# Substitutions in a nanobody designed against a LysR family regulator

The starting design is a 115-residue nanobody modelled against a bacterial LysR family transcriptional regulator, or possibly one domain of it. It sits mainly on the target's helices, using all three complementarity-determining regions (CDRs) and part of its framework.

Target sequence: MRFRFKVWSEIDNRPLMGPGRYRLLSSLQQTGSINAAATEVGISYRRAWAQIREMEELLGHPLVVANRGGTDGGGTRLTAEAVKLIKQYEKLSRKMDRAVSASGAMLTE

Starting nanobody: QVQLVESGGALVQPGGSLRLSCAASGFLSSDDLLRWYRQAPGKEREWVAGMQVGSTPASYEDSVKGRFTISRDDARNTVYLQMNSLKPEDTAVYYCNVLSTRNYWGQGTQVTVSS

Predicted structure:
């Protein structure tokens, strides 16, 4: 028997980021493209943008910016704030993994 | 906890084909992402292909589109990367990755494309 968990953050009783949005931002960080990230996580391009905009509205700051620079001209990258959110979620996930594993050991002998 | 073990890396000639396998142990949710990455000598690890466990559509990096195919075997909890029309530029260590509530990585398997 194994325990699993779901965890999400909220602002003013509105969901901000759970596993789905975490995966969307993580995919965007890796792919550099909202379209590729949306495809990878199995949602439409429009829905991916809507989720990003909702998070930005709740937070009051951007999570994505267009790529800058003279060499590539396009694409999308995460803001430093978005990277921090991903890292915070991962850190919480590791703590929860340990807690769930400890509870499983107590139940199974 | 997910453990990943890649296999199938080899030396092949340009134009050849190769199939990589990644055996996953542990529970995979339908929302988890299955991905392949590669790292060429002296370069950063780059995303190659990905798909969601519970879904059929896959996403590919531009330089491998039409040549590489990611797939999974539902019964064996195994992810594959079929690589066709291989080029010297595809030479890299290939890594399997699962993204759930965090990243899980395999040890990597070496693919070398050389005449």
């Amino acid at each position: 028997m194994r325990f699993r968990f779901k965890v999400w953050s909220e602002i003013d009783n509105r969901p901000l980021m759970g596993p789905g949005r975490y995966r969307l931002l993580s995919s965007l960080q890796q792919t550099g493209s909202i379209n590729a990230a949306a495809t990878e996580v199995g949602i439409s391009y429009r829905r991916a943008w809507a989720q990003i905009r909702e998070m930005e509205e709740l937070l009051g700051h951007p999570l994505v910016v267009a790529n800058r620079g003279g060499t590539d001209g396009g694409g999308t990258r995460l803001t430093a704030e978005a990277v921090k959110l991903i890292k915070q979620y991962e850190k919480l996930s590791r703590k929860m993994d340990r807690a769930v594993s400890a509870s499983g050991a107590m139940l199974t002998e | 906890q997910v453990q990943l073990v890649e296999s199938g890396g080899a030396l092949v000639q340009p134009g050849g084909s190769l199939r990589l396998s990644c055996a996953a142990s542990g529970f995979l949710s339908s929302d988890d992402l299955l991905r392949w990455y590669r790292q060429a000598p002296g370069k950063e690890r780059e995303w190659v292909a990905g798909m969601q466990v519970g879904s059929t559509p896959a996403s590919y990096e531009d330089s491998v589109k039409g040549r590489f195919t990611i797939s999974r075997d539902d019964a064996r909890n195994t992810v594959y990367l079929q690589m066709n029309s291989l080029k010297p530029e595809d030479t890299a260590v290939y890594y399997c990755n699962v993204l759930s509530t965090r990243n899980y990585w395999g040890q990597g398997t070496q693919v070398t494309v050389s005449s």

Numbering is sequential along each chain and follows no antibody scheme. Residues belong to the nanobody unless identified as the target's. All structures and binding effects here are computed, and would need to be confirmed by experiment.

In CDR1, D31 and R35 form salt bridges with target R23 and E40, respectively, while L33 lies against target R23, E40 and V41. Framework residues Y37 and W47 meet target Q30, T31 and E40. In CDR2, Q52 hydrogen-bonds to the backbone of target V41, and S59 rests on target T39. CDR3 spans target Y22, R23, S93 and D97.

Each variant is compared with the parent sequence, the best design up to that point.

## S100T + T101I

This CDR3 pair is predicted to weaken binding. In the parent, the S100 backbone hydrogen-bonds to target R23, and T101 bonds to target S93 through both backbone and side chain. The variant has no reliable pose. Isoleucine lacks threonine's hydroxyl, a possible cost, although either substitution could be responsible.

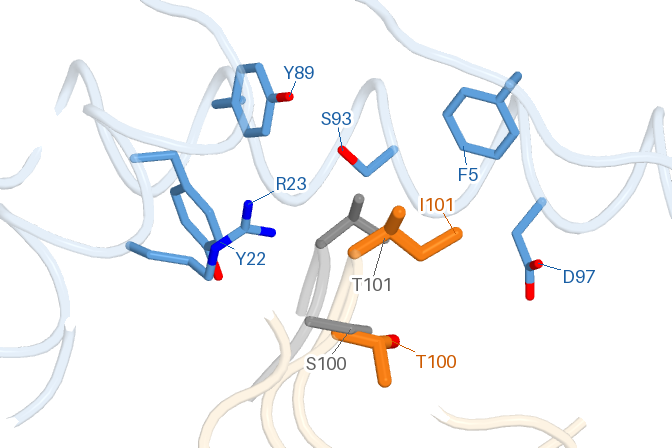
S100T + T101I near target Y22, R23 and S93, with old side chains gray, new ones orange and target residues blue. In every panel, a dashed line is a polar contact in that particular model; the discussion ignores those that don't recur across predictions.

## G50D + A58L

G50D + A58L in CDR2 underperforms in silico. G50 only grazes target E40, as A58 does target T39. The variant's placement is uncertain, but an aspartate near that glutamate could bring both crowding and charge repulsion.

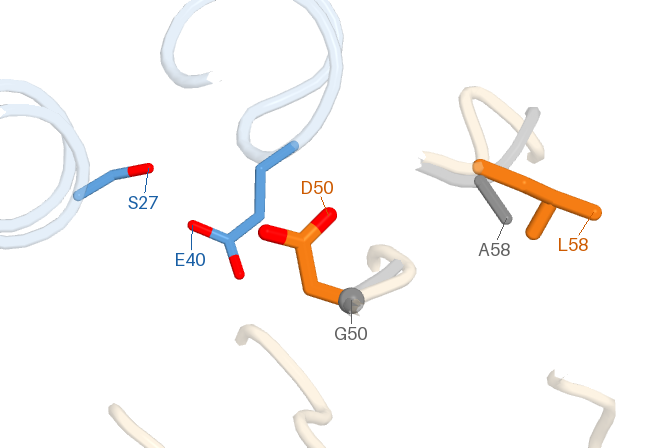
G50D + A58L laid onto the parent's pose, with target S27 and E40.

## L33N

Replacing L33 in CDR1 with asparagine is predicted to be damaging. Leucine covers target V41 and lies along target R23 and E40, whose side chains have nonpolar stems. A polar amide probably suits this surface poorly, though no dependable pose shows its contacts.

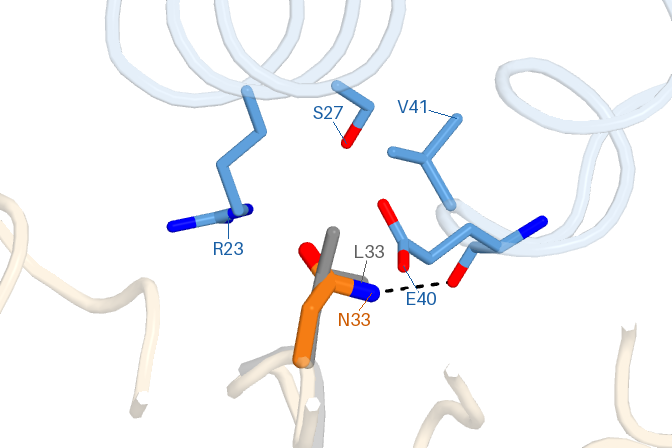
L33N beside target R23, S27, E40 and V41.

## R35Y + G50S + L99A

This variant is predicted to bind worse and cannot be placed with confidence. Tyrosine cannot reproduce R35's salt bridge with target E40, alanine offers less surface than L99 to target Y22 and R23, and serine adds bulk at position 50. Their separate effects are unknown.

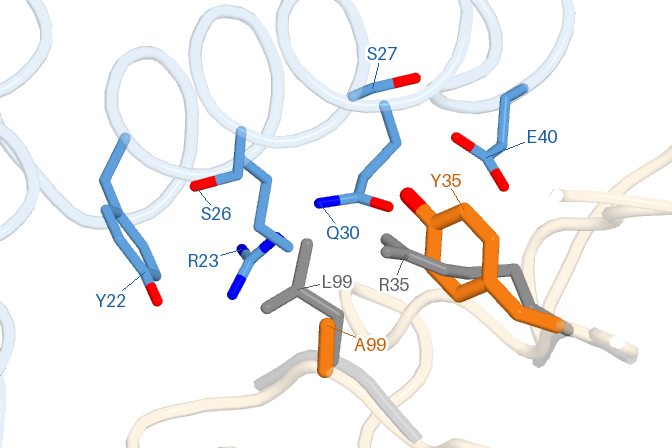
R35Y and L99A laid onto the parent's pose, near target Y22, R23 and E40.

## G50Y

On its own, G50Y is predicted to weaken binding, and its pose is unresolved. Glycine makes only marginal contact with target E40, yet every variant replacing it fares worse. One inference is that the site has little room for a side chain.

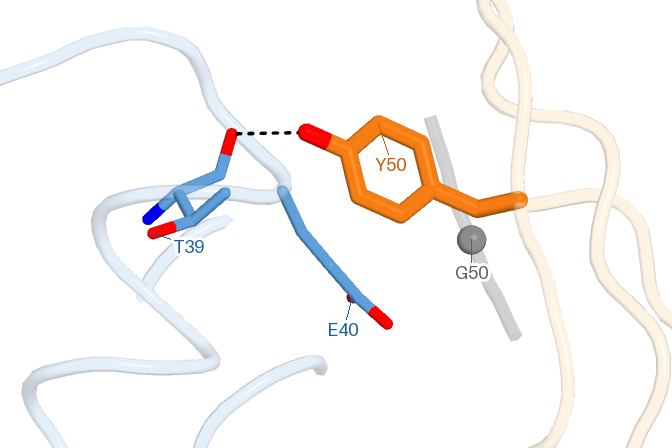
G50Y near target T39 and E40.

## S100L + N103H

These CDR3 substitutions together underperform in silico. S100 binds target R23 through its backbone, and N103 just brushes target Y22 and E90. Neither side chain has an obvious interaction to lose, and with no reliable pose the contacts leave the result unexplained.

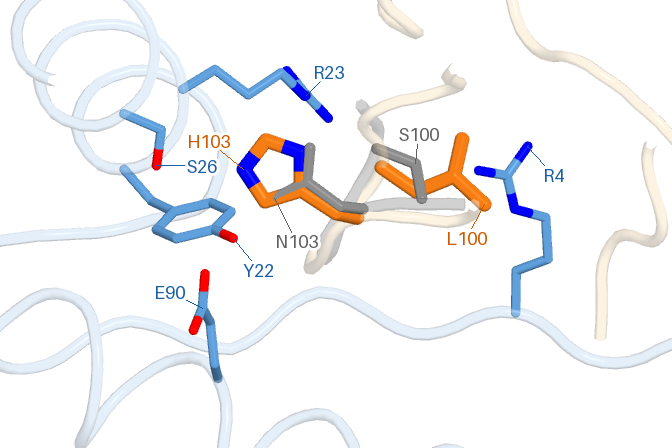
S100L + N103H among target R4, Y22, R23 and E90.

## L99I

L99I is predicted to be damaging. L99 rests against target Y22 and R23, whereas the variant has no well-defined placement. Isoleucine is similarly hydrophobic but branches closer to the backbone, which suggests that shape matters here.

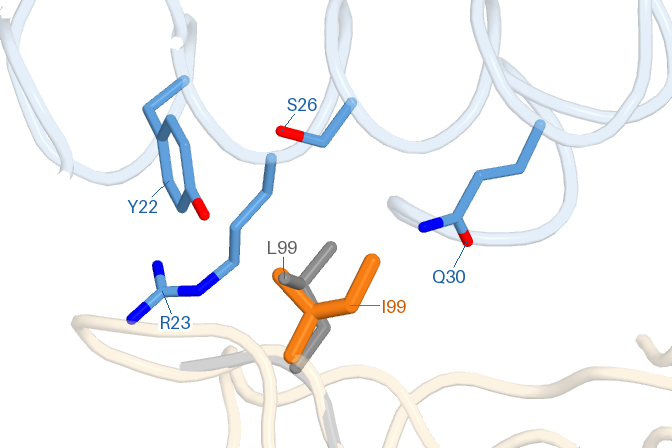
L99I beside target Y22, R23 and S26.

## S59F

With phenylalanine at position 59, the nanobody is predicted to bind worse. The small serine fits against target T39, and an aromatic ring may be too bulky there, although the variant's pose is too uncertain to confirm this.

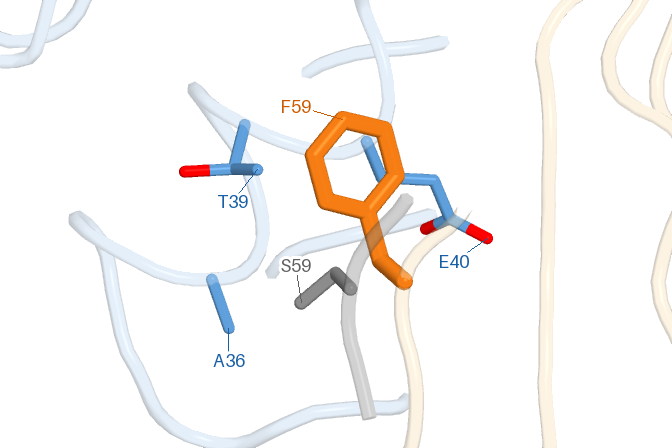
S59F near target A36, T39 and E40.

## T101Q

T101Q is predicted to strengthen binding. Threonine's hydrogen bonds are confined to target S93. Glutamine keeps the backbone bond to that residue and reaches farther, hydrogen-bonding to target Y89 and the backbone of target F5 and V7, and nestling against target F5, P19 and Y89. Its length and terminal amide appear to suit the exposed backbone of this target loop.

Elsewhere, N103 gains a hydrogen bond to target E90, while R35 loses its salt bridge and S59 leaves target T39. The variant becomes the parent sequence.

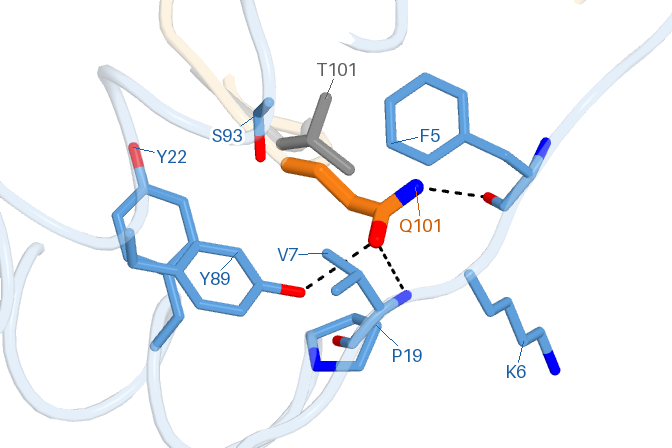
T101Q with target F5, V7, P19, Y89 and S93.

## R35Q + S59T + R102S

This combination is predicted to weaken binding greatly. In the parent, R35 lies against target E40, S59 hydrogen-bonds to the backbone of target A36, and R102 pairs with target D97 while lying along target S93 and the like-charged R94. No reliable pose emerges. Removing both arginines may leave the target's acidic groups poorly matched, but no single substitution can be blamed.

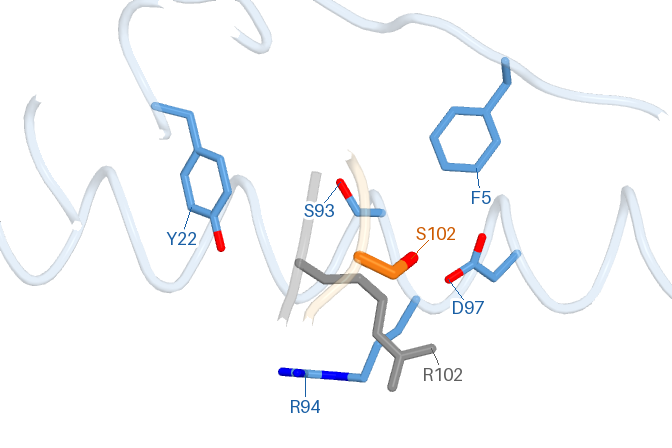
R102S laid onto the parent's pose, near target S93, R94 and D97.

## D31E + L33I

This CDR1 pair outperforms the parent in silico. D31 at this stage holds target R23 only through its backbone; the longer glutamate keeps that bond and adds a salt bridge. I33 stays against target E40 and V41 but loses leucine's contact with target R23. R35 regains its salt bridge with target E40, while W47 loses its hydrogen bond there. The restored charge pairs may contribute, and both substitutions are carried forward.

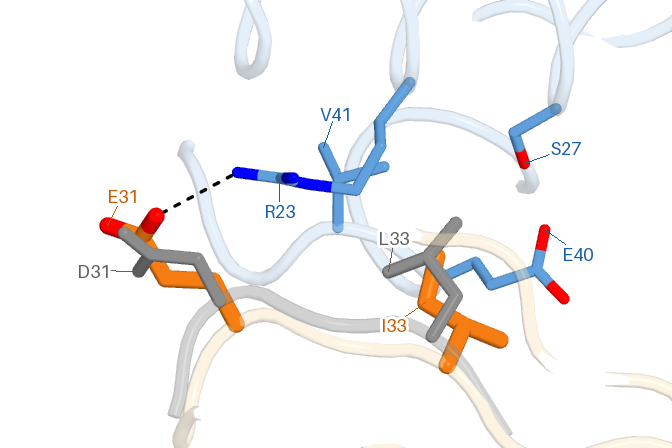
D31E + L33I beside target R23, E40 and V41.

## Q101F

Q101F is predicted to bind far worse. Like glutamine, phenylalanine contacts target F5 and P19 and keeps the backbone bond to target S93. However, its ring cannot hydrogen-bond to the backbone of target F5. Filling this site is apparently insufficient without a polar group to meet the loop.

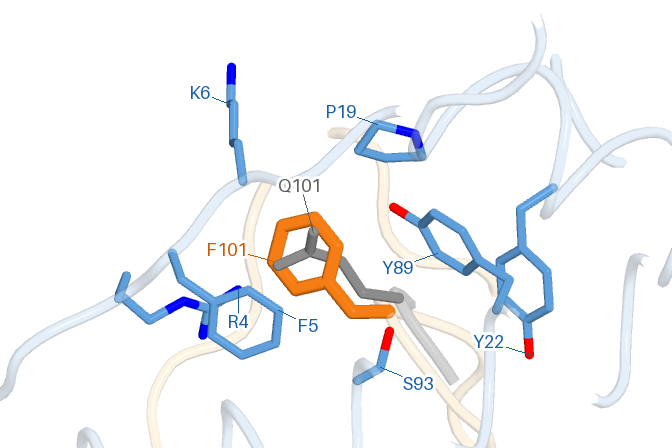
Q101F with target F5, P19, Y89 and S93.

## I33L + Q101T

Restoring both starting residues is predicted to be severely damaging. L33 regains contact with target R23, and T101 its side-chain bond to target S93. Threonine still touches target F5, but loses the bond to its backbone and the contact with target P19. This suggests that polarity at position 101 needs sufficient reach, although both reversions may contribute.

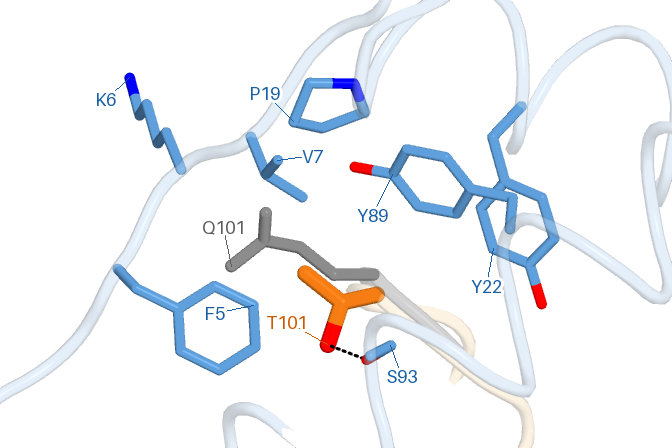
Q101T with target F5, V7, P19 and S93.

## I33W + L99Q

I33W + L99Q underperforms by a wide margin in silico, with no dependable pose. I33 lies against target E40 and V41, and L99 against target Y22, R23 and S26. Tryptophan may overfill the first site, and glutamine may be too polar for the second.

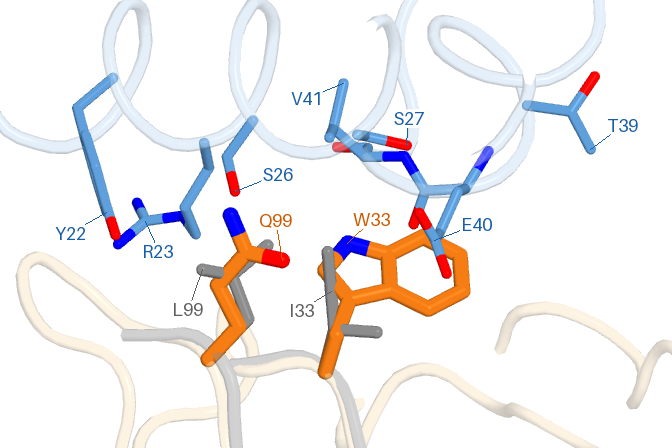
I33W + L99Q laid onto the parent's pose, near target Y22, R23, E40 and V41.

## I33L

The single reversion I33L is predicted to weaken binding. Leucine adds contact with target R23 while retaining target E40 and V41, so local contacts do not explain the result. Farther away, Q1 and Y104 lose contact with target D97, and R102 with target E90, perhaps reflecting a shift in seating.

This variant isolates an advantage for isoleucine. The larger loss with I33L + Q101T also implies a separate benefit from glutamine at position 101.

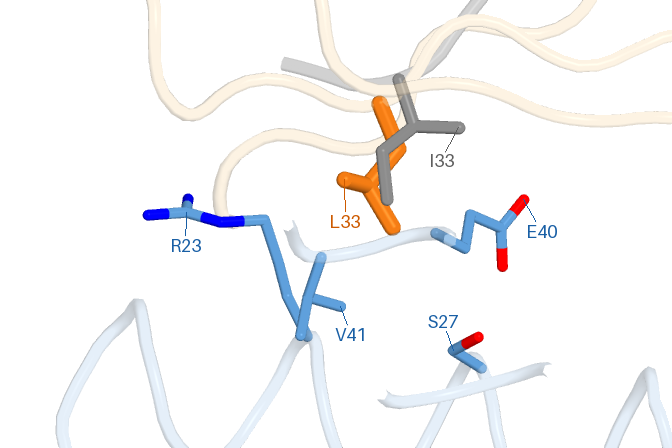
I33L beside target R23, E40 and V41.

## S100E + R102H

S100E + R102H is predicted to be advantageous. E100 preserves serine's backbone bond to target R23 and adds a salt bridge with target R4. H102 keeps arginine's contacts with target E90, S93 and R94, exchanging the salt bridge with target D97 for hydrogen bonds to target R94 and D97. R35 also gains a hydrogen bond to target S26.

Glutamate complements a basic patch, and a largely neutral histidine may sit more comfortably beside target R94. Their contributions are not separated, and both enter the parent sequence.

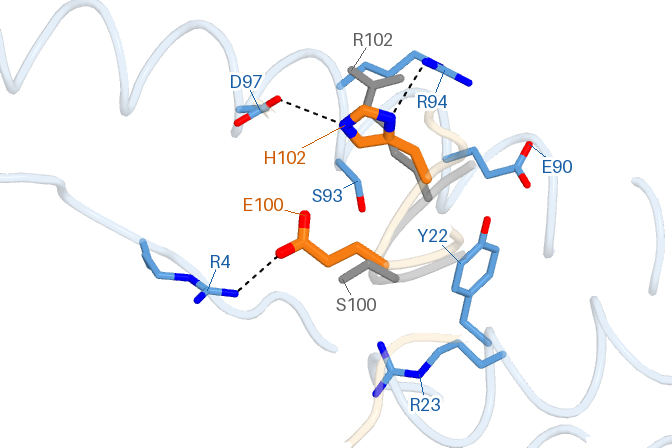
S100E + R102H among target R4, R23, R94 and D97.

## S29D + Q52K + N103S

This variant is predicted to bind better. S29 has no persistent target contact, and D29 only skims target R4. K52 retains the backbone-to-backbone bond with target E40 and the contact with target V41, but loses glutamine's bond to the latter's backbone. S103 gives up the hydrogen bond to target E90 and lightly touches target R94.

These contacts do not account for the gain, although longer-range attraction of D29 to target R4, or K52 to target E40, is conceivable. All three substitutions are retained.

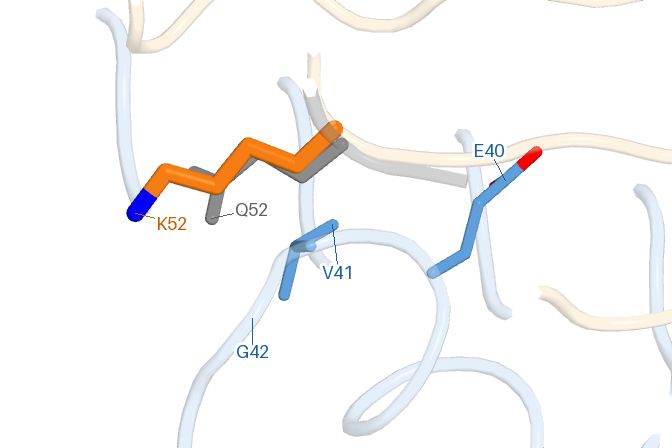
Q52K beside target E40, V41 and G42.

## P57F + S59N

This CDR2 pair is predicted to weaken binding. F57 rests on target T39, which proline scarcely reaches. N59 keeps serine's interactions with target A36 and extends to target T31. However, I33 loses contact with target V41, R35 no longer lies against target E40, and W47 loses its hydrogen bond to that glutamate. Added bulk at the edge may disturb these more central contacts.

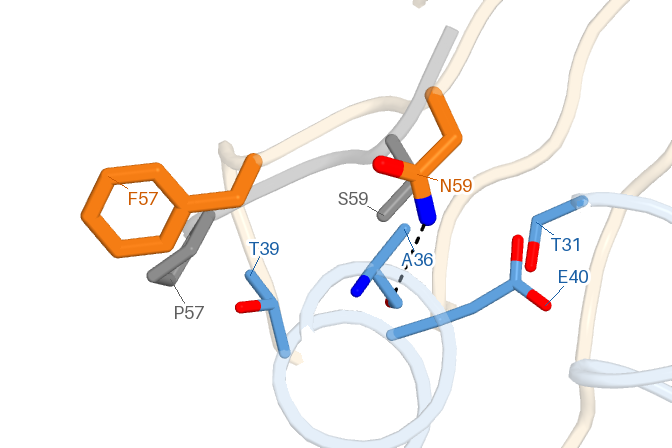
P57F + S59N near target T31, A36, T39 and E40.

## The final design

The best design carries S29D + D31E + L33I + Q52K + S100E + T101Q + R102H + N103S. It far outperforms the starting nanobody in silico, and its interface is predicted with confidence.

Final nanobody: QVQLVESGGALVQPGGSLRLSCAASGFLDSEDILRWYRQAPGKEREWVAGMKVGSTPASYEDSVKGRFTISRDDARNTVYLQMNSLKPEDTAVYYCNVLEQHSYWGQGTQVTVSS

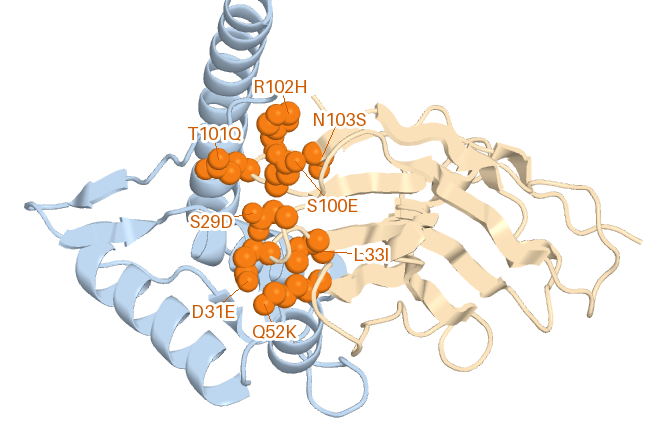
The final complex, with the target pale blue, the nanobody pale orange and side chains that differ from the start as orange spheres.

## What the predictions favor

The clearest preference is for glutamine at position 101, long and polar enough to hydrogen-bond with the backbone of target F5 and V7 while lying against target P19 and Y89. Alongside it, the predictions favor E100 facing target R4 together with H102 against target R94 and D97.

Around target Y22, R23, E40 and V41, they favor medium-sized hydrophobic side chains of particular shape: isoleucine at position 33 and leucine at 99. R35 supplies a positive charge for target E40, while aromatic Y37 and W47 cover target Q30 and T31. The backbones of E31 and E100 hold target R23, and that of K52 holds target E40; the E31 salt bridge is absent from the final model.

The predictions disfavor bulk at positions 50 and 59, asparagine at 33, and phenylalanine or threonine at 101. Added contacts alone are a poor guide, since they can accompany losses elsewhere in the interface.